The target was the endoribonuclease YbeY from Acidimicrobiales.

Target sequence: MDNHELPTVETFDERSEDTTVVELDNLATLMAGVLNREGIASTGEASLTLVDPARIAELKAEHLDGDGSPTDVLSFPIDGIEGDSDETGVILVGDIVVCPSVAENQAGEHAGSTQDELALLVIHGSLHLTGWDHAEPEEQAKMWSREKELMIELHGQPARDPWGFDGNGSGSAPATDDGERS

Starting binder: MKEIVRVPKSKAEPKIRKYLIVMLRFAKEGYSGELEDGRDYYTLRVEIKDKKKEILFQLALKYLRKALQ

A model of the two together, with the target as the first chain:
Amino acid sequence: MDNHELPTVETFDERSEDTTVVELDNLATLMAGVLNREGIASTGEASLTLVDPARIAELKAEHLDGDGSPTDVLSFPIDGIEGDSDETGVILVGDIVVCPSVAENQAGEHAGSTQDELALLVIHGSLHLTGWDHAEPEEQAKMWSREKELMIELHGQPARDPWGFDGNGSGSAPATDDGERS
Amino acid sequence: MKEIVRVPKSKAEPKIRKYLIVMLRFAKEGYSGELEDGRDYYTLRVEIKDKKKEILFQLALKYLRKALQ
Repeated sequence: MDNHELPTVETFDERSEDTTVVELDNLATLMAGVLNREGIASTGEASLTLVDPARIAELKAEHLDGDGSPTDVLSFPIDGIEGDSDETGVILVGDIVVCPSVAENQAGEHAGSTQDELALLVIHGSLHLTGWDHAEPEEQAKMWSREKELMIELHGQPARDPWGFDGNGSGSAPATDDGERS
Repeated sequence: MKEIVRVPKSKAEPKIRKYLIVMLRFAKEGYSGELEDGRDYYTLRVEIKDKKKEILFQLALKYLRKALQ
């Protein structure tokens, strides 16, 4: 892959209490790779923001009319991949907001390690920014297959199978929210 | 919310102008917004009553502020 064709991913660490160790630059590189594989090139801009549980719960409640419970990731698409032409030539894809402590708490029952879980959430959120959805079972299966492909290619094999493809019982989606959760 | 955002035209690279375009869009969708193309500054004046649009505006403002550093 030609790196100077990658979108730019800006990072923000807005946590004040969460002490989960996060390799944020690695996650930003992963996010840029996912967006690029989904058709976003160097004119694309996106962001990855880390927040405390209270903040992500507030965003979920205010943006998605949720119940105010914490979640692991939120996606805020702006242009997505279908950004309108304007004089700037820039595509503002959107923002992914992740709560690392929620990811850490669920990792053992999902992707296995905190680092694998964070990578999965970034991939999941990035696919939502580019228009993927999992509201219907068929859509979910396609999205999970794509997540697995991208995870293995851009991050590595997770310590545990979060999708259930290996017959470890029903897979479970990350507790992610893109404004379209049932 | 009510906000006035001023950006020197000397710093208004395409990325920064994009952020202003998106912020204006969210402000208009969330109640009102006006972008003034002045001599030395772009000035964005907004009043946003819709909470969902306010969140999106604030995210774009975060991008803008980082780009201006």

All structures and binding changes described here were computed predictions, not measurements.

The first mutant combined L59M and K62V in the binder's second helix. Its predicted verdict was an impaired binder. In the starting design, L59 packed against target F76 and D95, while K62 lay against target F12, formed a salt bridge with E14 and hydrogen-bonded to T49. Valine can make neither polar interaction, but the mutant could not be placed reliably on the target, and either change might have been responsible.

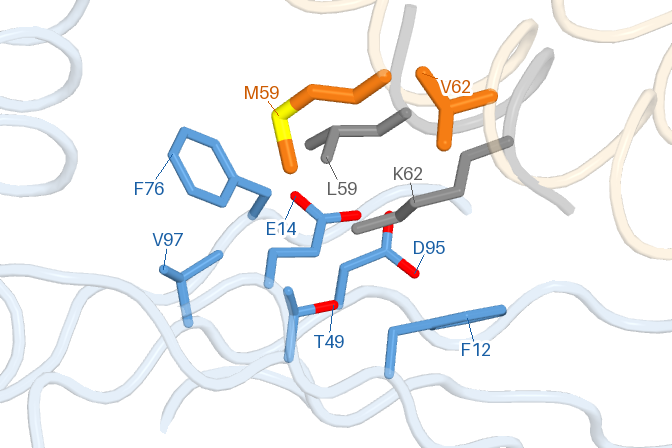
L59M and K62V near target F12, E14, T49, F76 and D95, with old side chains in gray, new ones in orange and target residues in blue. In every panel, a dashed line is a polar contact in that particular model; the text goes by what most predictions agree on, which may be fewer bonds.

Next to the baseline, still the starting design, the A60L mutant was predicted to bind about equally well. The small alanine in the second helix had no consistent partner, whereas leucine reached target I78. Binder V22 lost its own contact with I78, however, so one hydrophobic contact may simply have replaced another. The change was not kept.

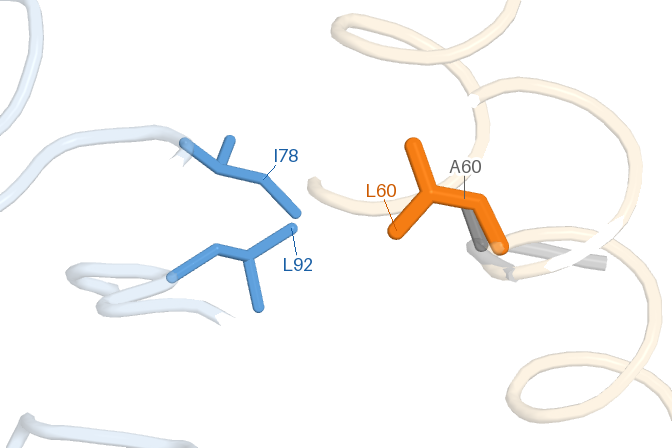
A60L beside target I78 and L92.

With K15R in the first helix and I55S in the second, predicted affinity sank below the baseline. Arginine kept the lysine's contact with target E45 and added a salt bridge to E10. I55 had nestled among target L59, E62, H63 and F76, while serine only touched H63 and hydrogen-bonded to E62. The lost nonpolar packing was a plausible cost, although the two changes were not separated here.

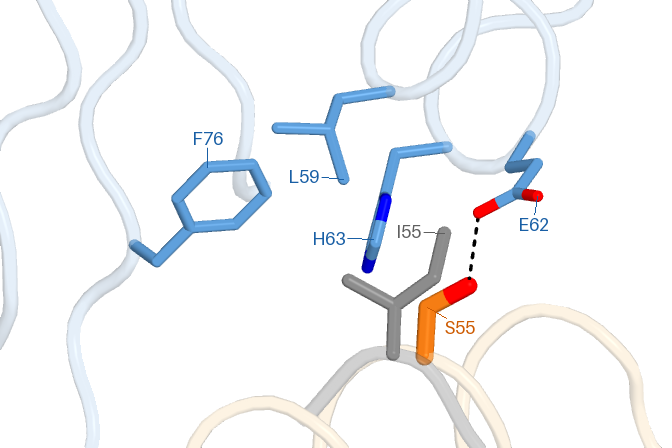
I55S among target L59, E62, H63 and F76.

Pairing K62E with Y63H was a predicted setback. Glutamate gave up the lysine's contacts, only grazed target R55, and put a negative charge near target E14. Binder Y63 had packed against target A46, S47 and L92 and hydrogen-bonded to S47 and G94. The smaller histidine instead touched target F12 and hydrogen-bonded to D95. Either the charge reversal or the lost tyrosine contacts could have hurt.

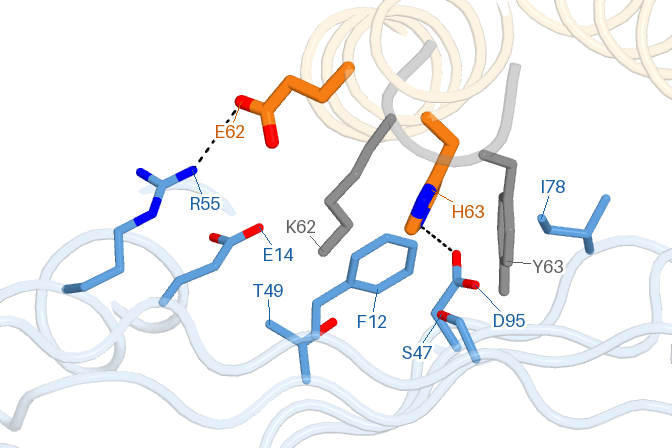
K62E and Y63H with target F12, E14, S47, T49, R55 and D95.

The R25I mutant, altered in the first helix, was also modelled as an impaired binder. Isoleucine could not reproduce the arginine's salt bridge with target D79, and no dependable bound arrangement emerged. This suggested that a charged side chain suited the acidic loop better than a branched hydrocarbon.

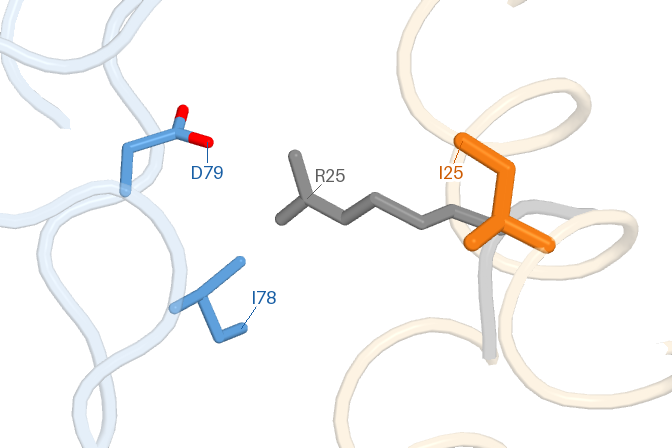
R25I near target I78 and D79.

The next mutant joined Y19F, in the first helix, to A60L. It was predicted to bind better and became the baseline. Phenylalanine lay against target L92 just as tyrosine had, and L60 now touched both I78 and L92, plausibly filling out a hydrophobic patch. Binder Y63 shifted its hydrogen bonding toward target E45 and A46, and binder R25 lost its salt bridge, so that bridge was not indispensable. Since A60L alone had been neutral, leucine could not take sole credit.

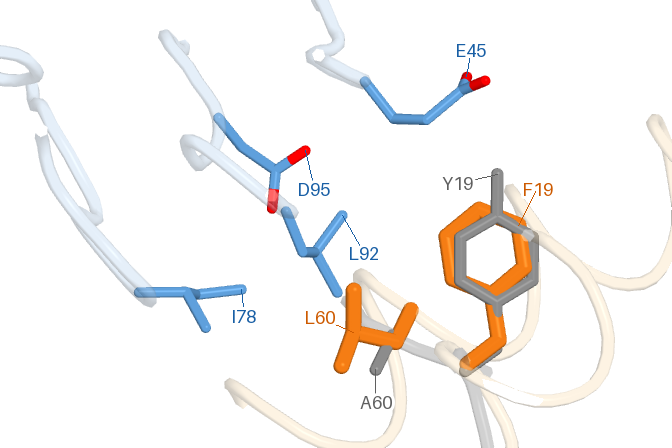
Y19F and A60L with target E45, I78, L92 and D95.

For G33A, in the binder's second strand, computed affinity fell below the baseline. Neither residue made a lasting contact with the target, although binder L60 lost touch with target L92. Glycine tolerates backbone shapes that alanine does not, so an effect through the fold was possible, but the contacts did not establish one.

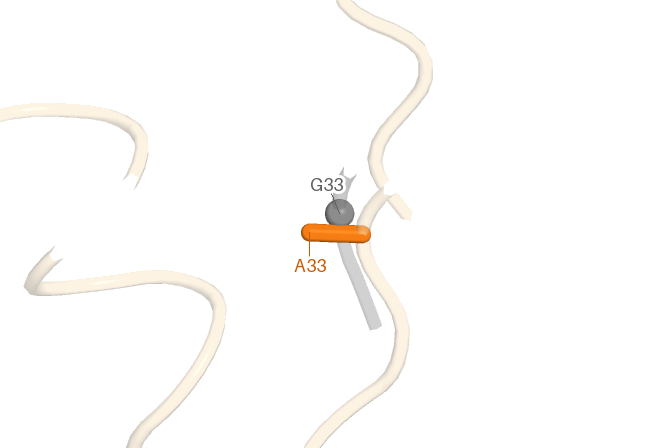
G33A, with no target residue near enough to be drawn.

K15Q together with L60P was a large predicted setback. Binder K15 had rested against target E45, and binder L60 against I78 and L92, but the mutant had no trustworthy placement. Proline lacks the backbone hydrogen that a helix needs and was the likelier culprit, though glutamine also removed a charge beside an acidic residue.

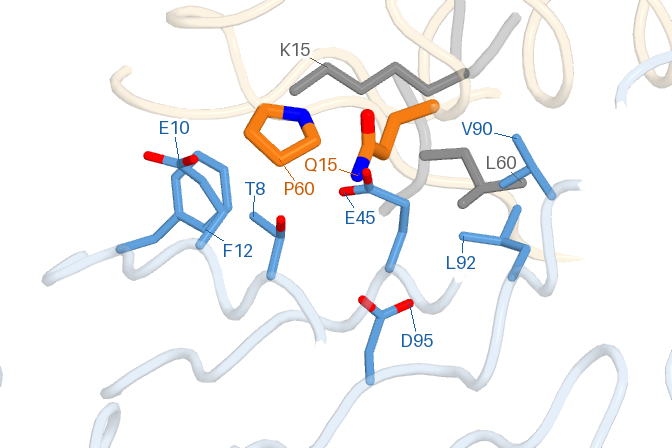
L60P and K15Q laid onto the earlier design's pose, near target E10, E45, V90 and L92.

Tested alone, K15R gave an impaired binder in the prediction. Arginine retained the packing against target E45 and formed salt bridges with both E10 and E45. These contacts did not explain the decline, and they showed that extra ion pairs need not improve a design.

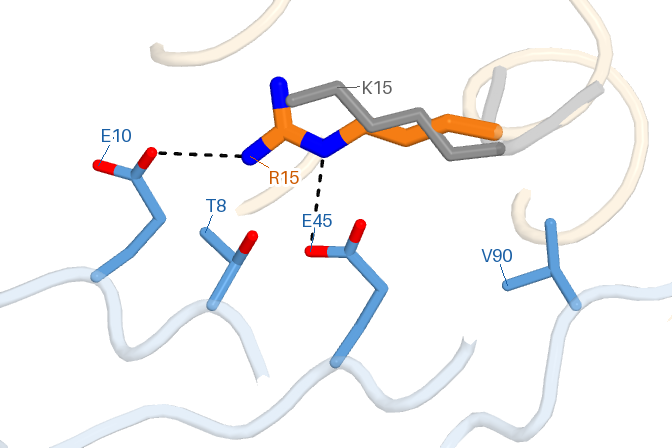
K15R near target T8, E10, E45 and V90.

Compared with the baseline, the K62H mutant was predicted to bind far worse. Histidine still touched target E14 and hydrogen-bonded to it, but the salt bridge, the packing against F12 and the bond to T49 disappeared. Binder K52, L56 and L60 also lost contacts. Shorter and mostly uncharged, histidine apparently could not replace the lysine's reach and charge, a reading consistent with the earlier valine and glutamate mutants.

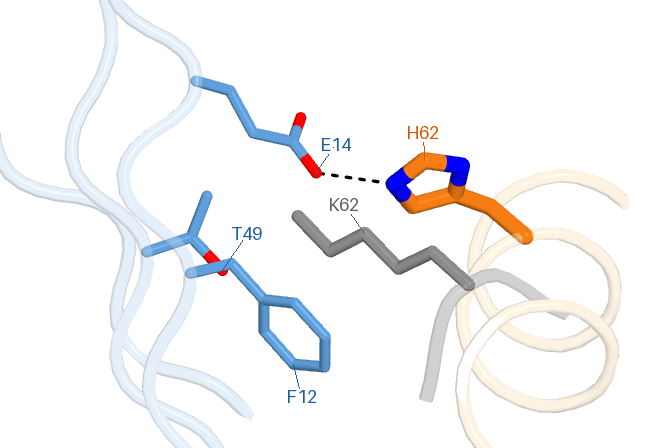
K62H with target F12, E14 and T49.

With Y63W, expected affinity rose above the baseline, and the change was kept. Tryptophan covered the same target residues as the baseline's tyrosine, namely E10, F12, E45, A46 and S47, without its hydrogen bonds to E45 and A46. The broader ring may have fitted these strands better. Elsewhere, binder R25 gained a salt bridge with target D84, while binder L59 and L60 slipped away from target F76 and L92, respectively.

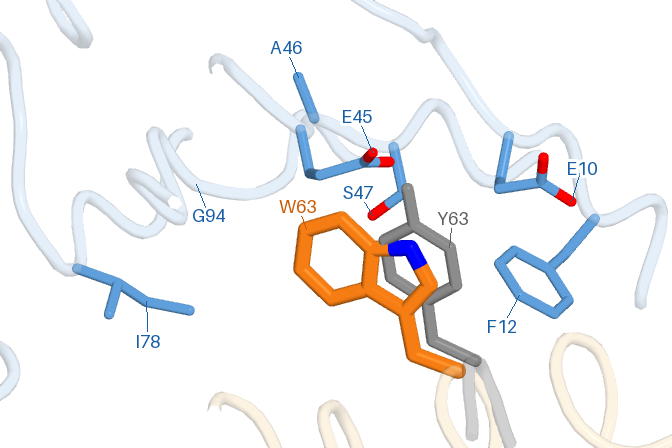
Y63W against target E10, F12, E45, A46 and S47.

The combination of E13T and W63R was predicted to be neutral and was not retained. Binder position 13, in a loop, had no steady partner before or after. Arginine kept the packing against target F12, A46 and S47, lost that against E10 and E45, and formed a salt bridge with D95. Binder L59 and L60 recovered their lost contacts. These gains may have offset the removal of the large ring.

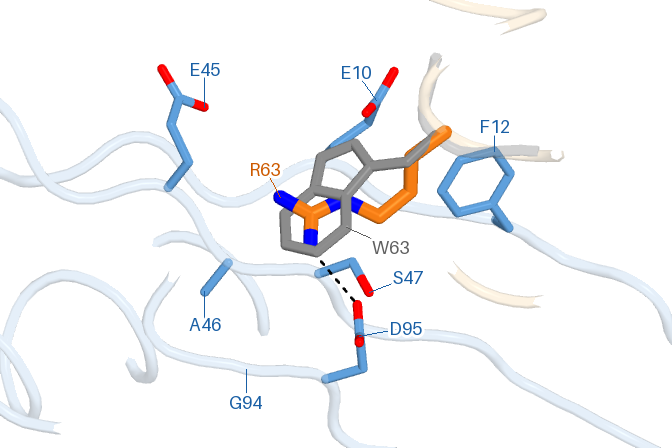
W63R near target E10, F12, E45, A46, S47 and D95.

The following mutant carried F19Y and W63R. Its predicted verdict was an improved binder, and it became the baseline. The restored tyrosine packed against target L92, as phenylalanine had. R63 again paired with target D95 and lay against F12, A46 and S47, now also hydrogen-bonding to the E45 backbone, and binder L59 and L60 again regained their contacts. Arginine's long, charged side chain seemed to suit this partly acidic surface. Yet this mutant differed from the neutral one at both positions 13 and 19, so neither change could be credited alone.

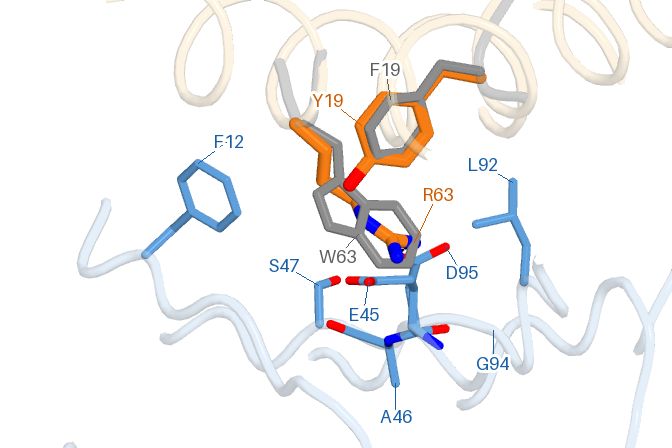
W63R and F19Y with target F12, E45, A46, S47, L92 and D95.

Relative to this baseline, the K53D mutant was predicted to bind far worse. Neither side chain at this second-helix position held a target contact, but binder F26 lost target I78 and binder L60 lost target L92. Aspartate might have weakened the helix or been repelled by the acidic target, though direct contacts offered no explanation.

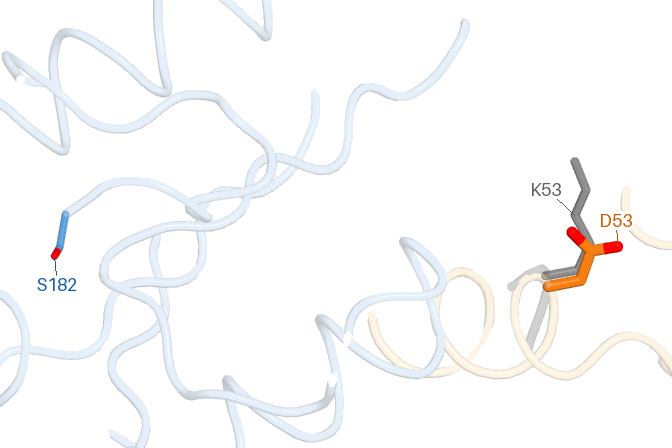
K53D with target S182.

For L56Y with R63L, predicted affinity stayed about level, and the baseline stood. In the second helix, tyrosine kept the leucine's contacts with target H63 and F76, reached I78 and hydrogen-bonded to the P77 backbone. Binder L63 touched only target E10 and F12, giving up the arginine's polar interactions, while binder L59 lost target F76 and binder L60 lost target I78. Gains and losses may have cancelled.

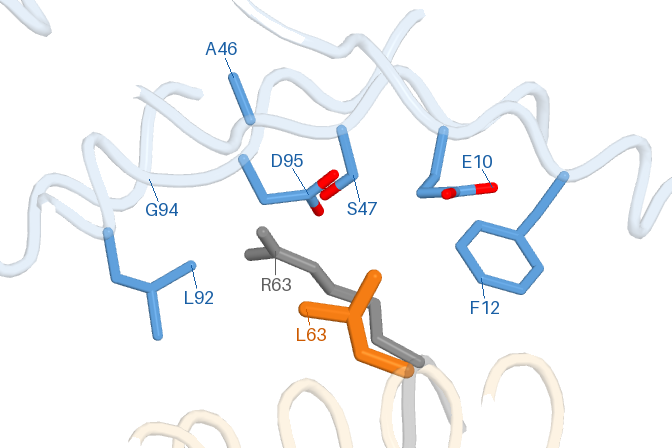
R63L near target E10, F12, A46, S47 and D95.

The best design was therefore the one reached through F19Y and W63R. It differed from the start only by A60L and Y63R, and was predicted to bind far better, with a confidently modelled interface.

Final binder: MKEIVRVPKSKAEPKIRKYLIVMLRFAKEGYSGELEDGRDYYTLRVEIKDKKKEILFQLLLKRLRKALQ

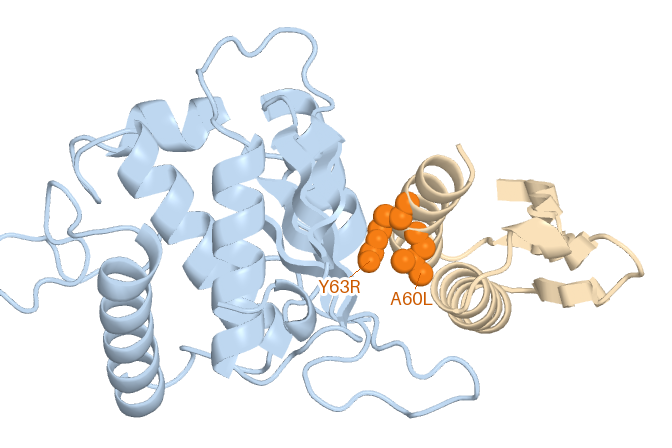
The final complex, with the target in pale blue, the binder in pale orange and the side chains that differ from the start as orange spheres.

Overall, the predictions favored two helices with a nonpolar center and positively charged edges. Binder I55, L56 and L59 covered target F76, while Y19, V22, F26 and L60 covered target I78 and L92. Position 19 accepted either tyrosine or phenylalanine, and leucine at 60 helped only in combination. Around this center, binder R17 and K18 met the target's acidic loop at D79, D86 and E87, and binder K52, K62 and K66 paired with target D65, E14 and E10, respectively. Lysine was preferred at 62 and 15, and arginine at 25. Position 63 favored a large side chain, either tryptophan or, in the best design, an arginine reaching target D95.

The predictions argued against replacing K62, putting aspartate at 53 or substituting alanine for G33. On the weaker evidence of paired changes, they also disfavored proline within the second helix and a small polar residue at 55.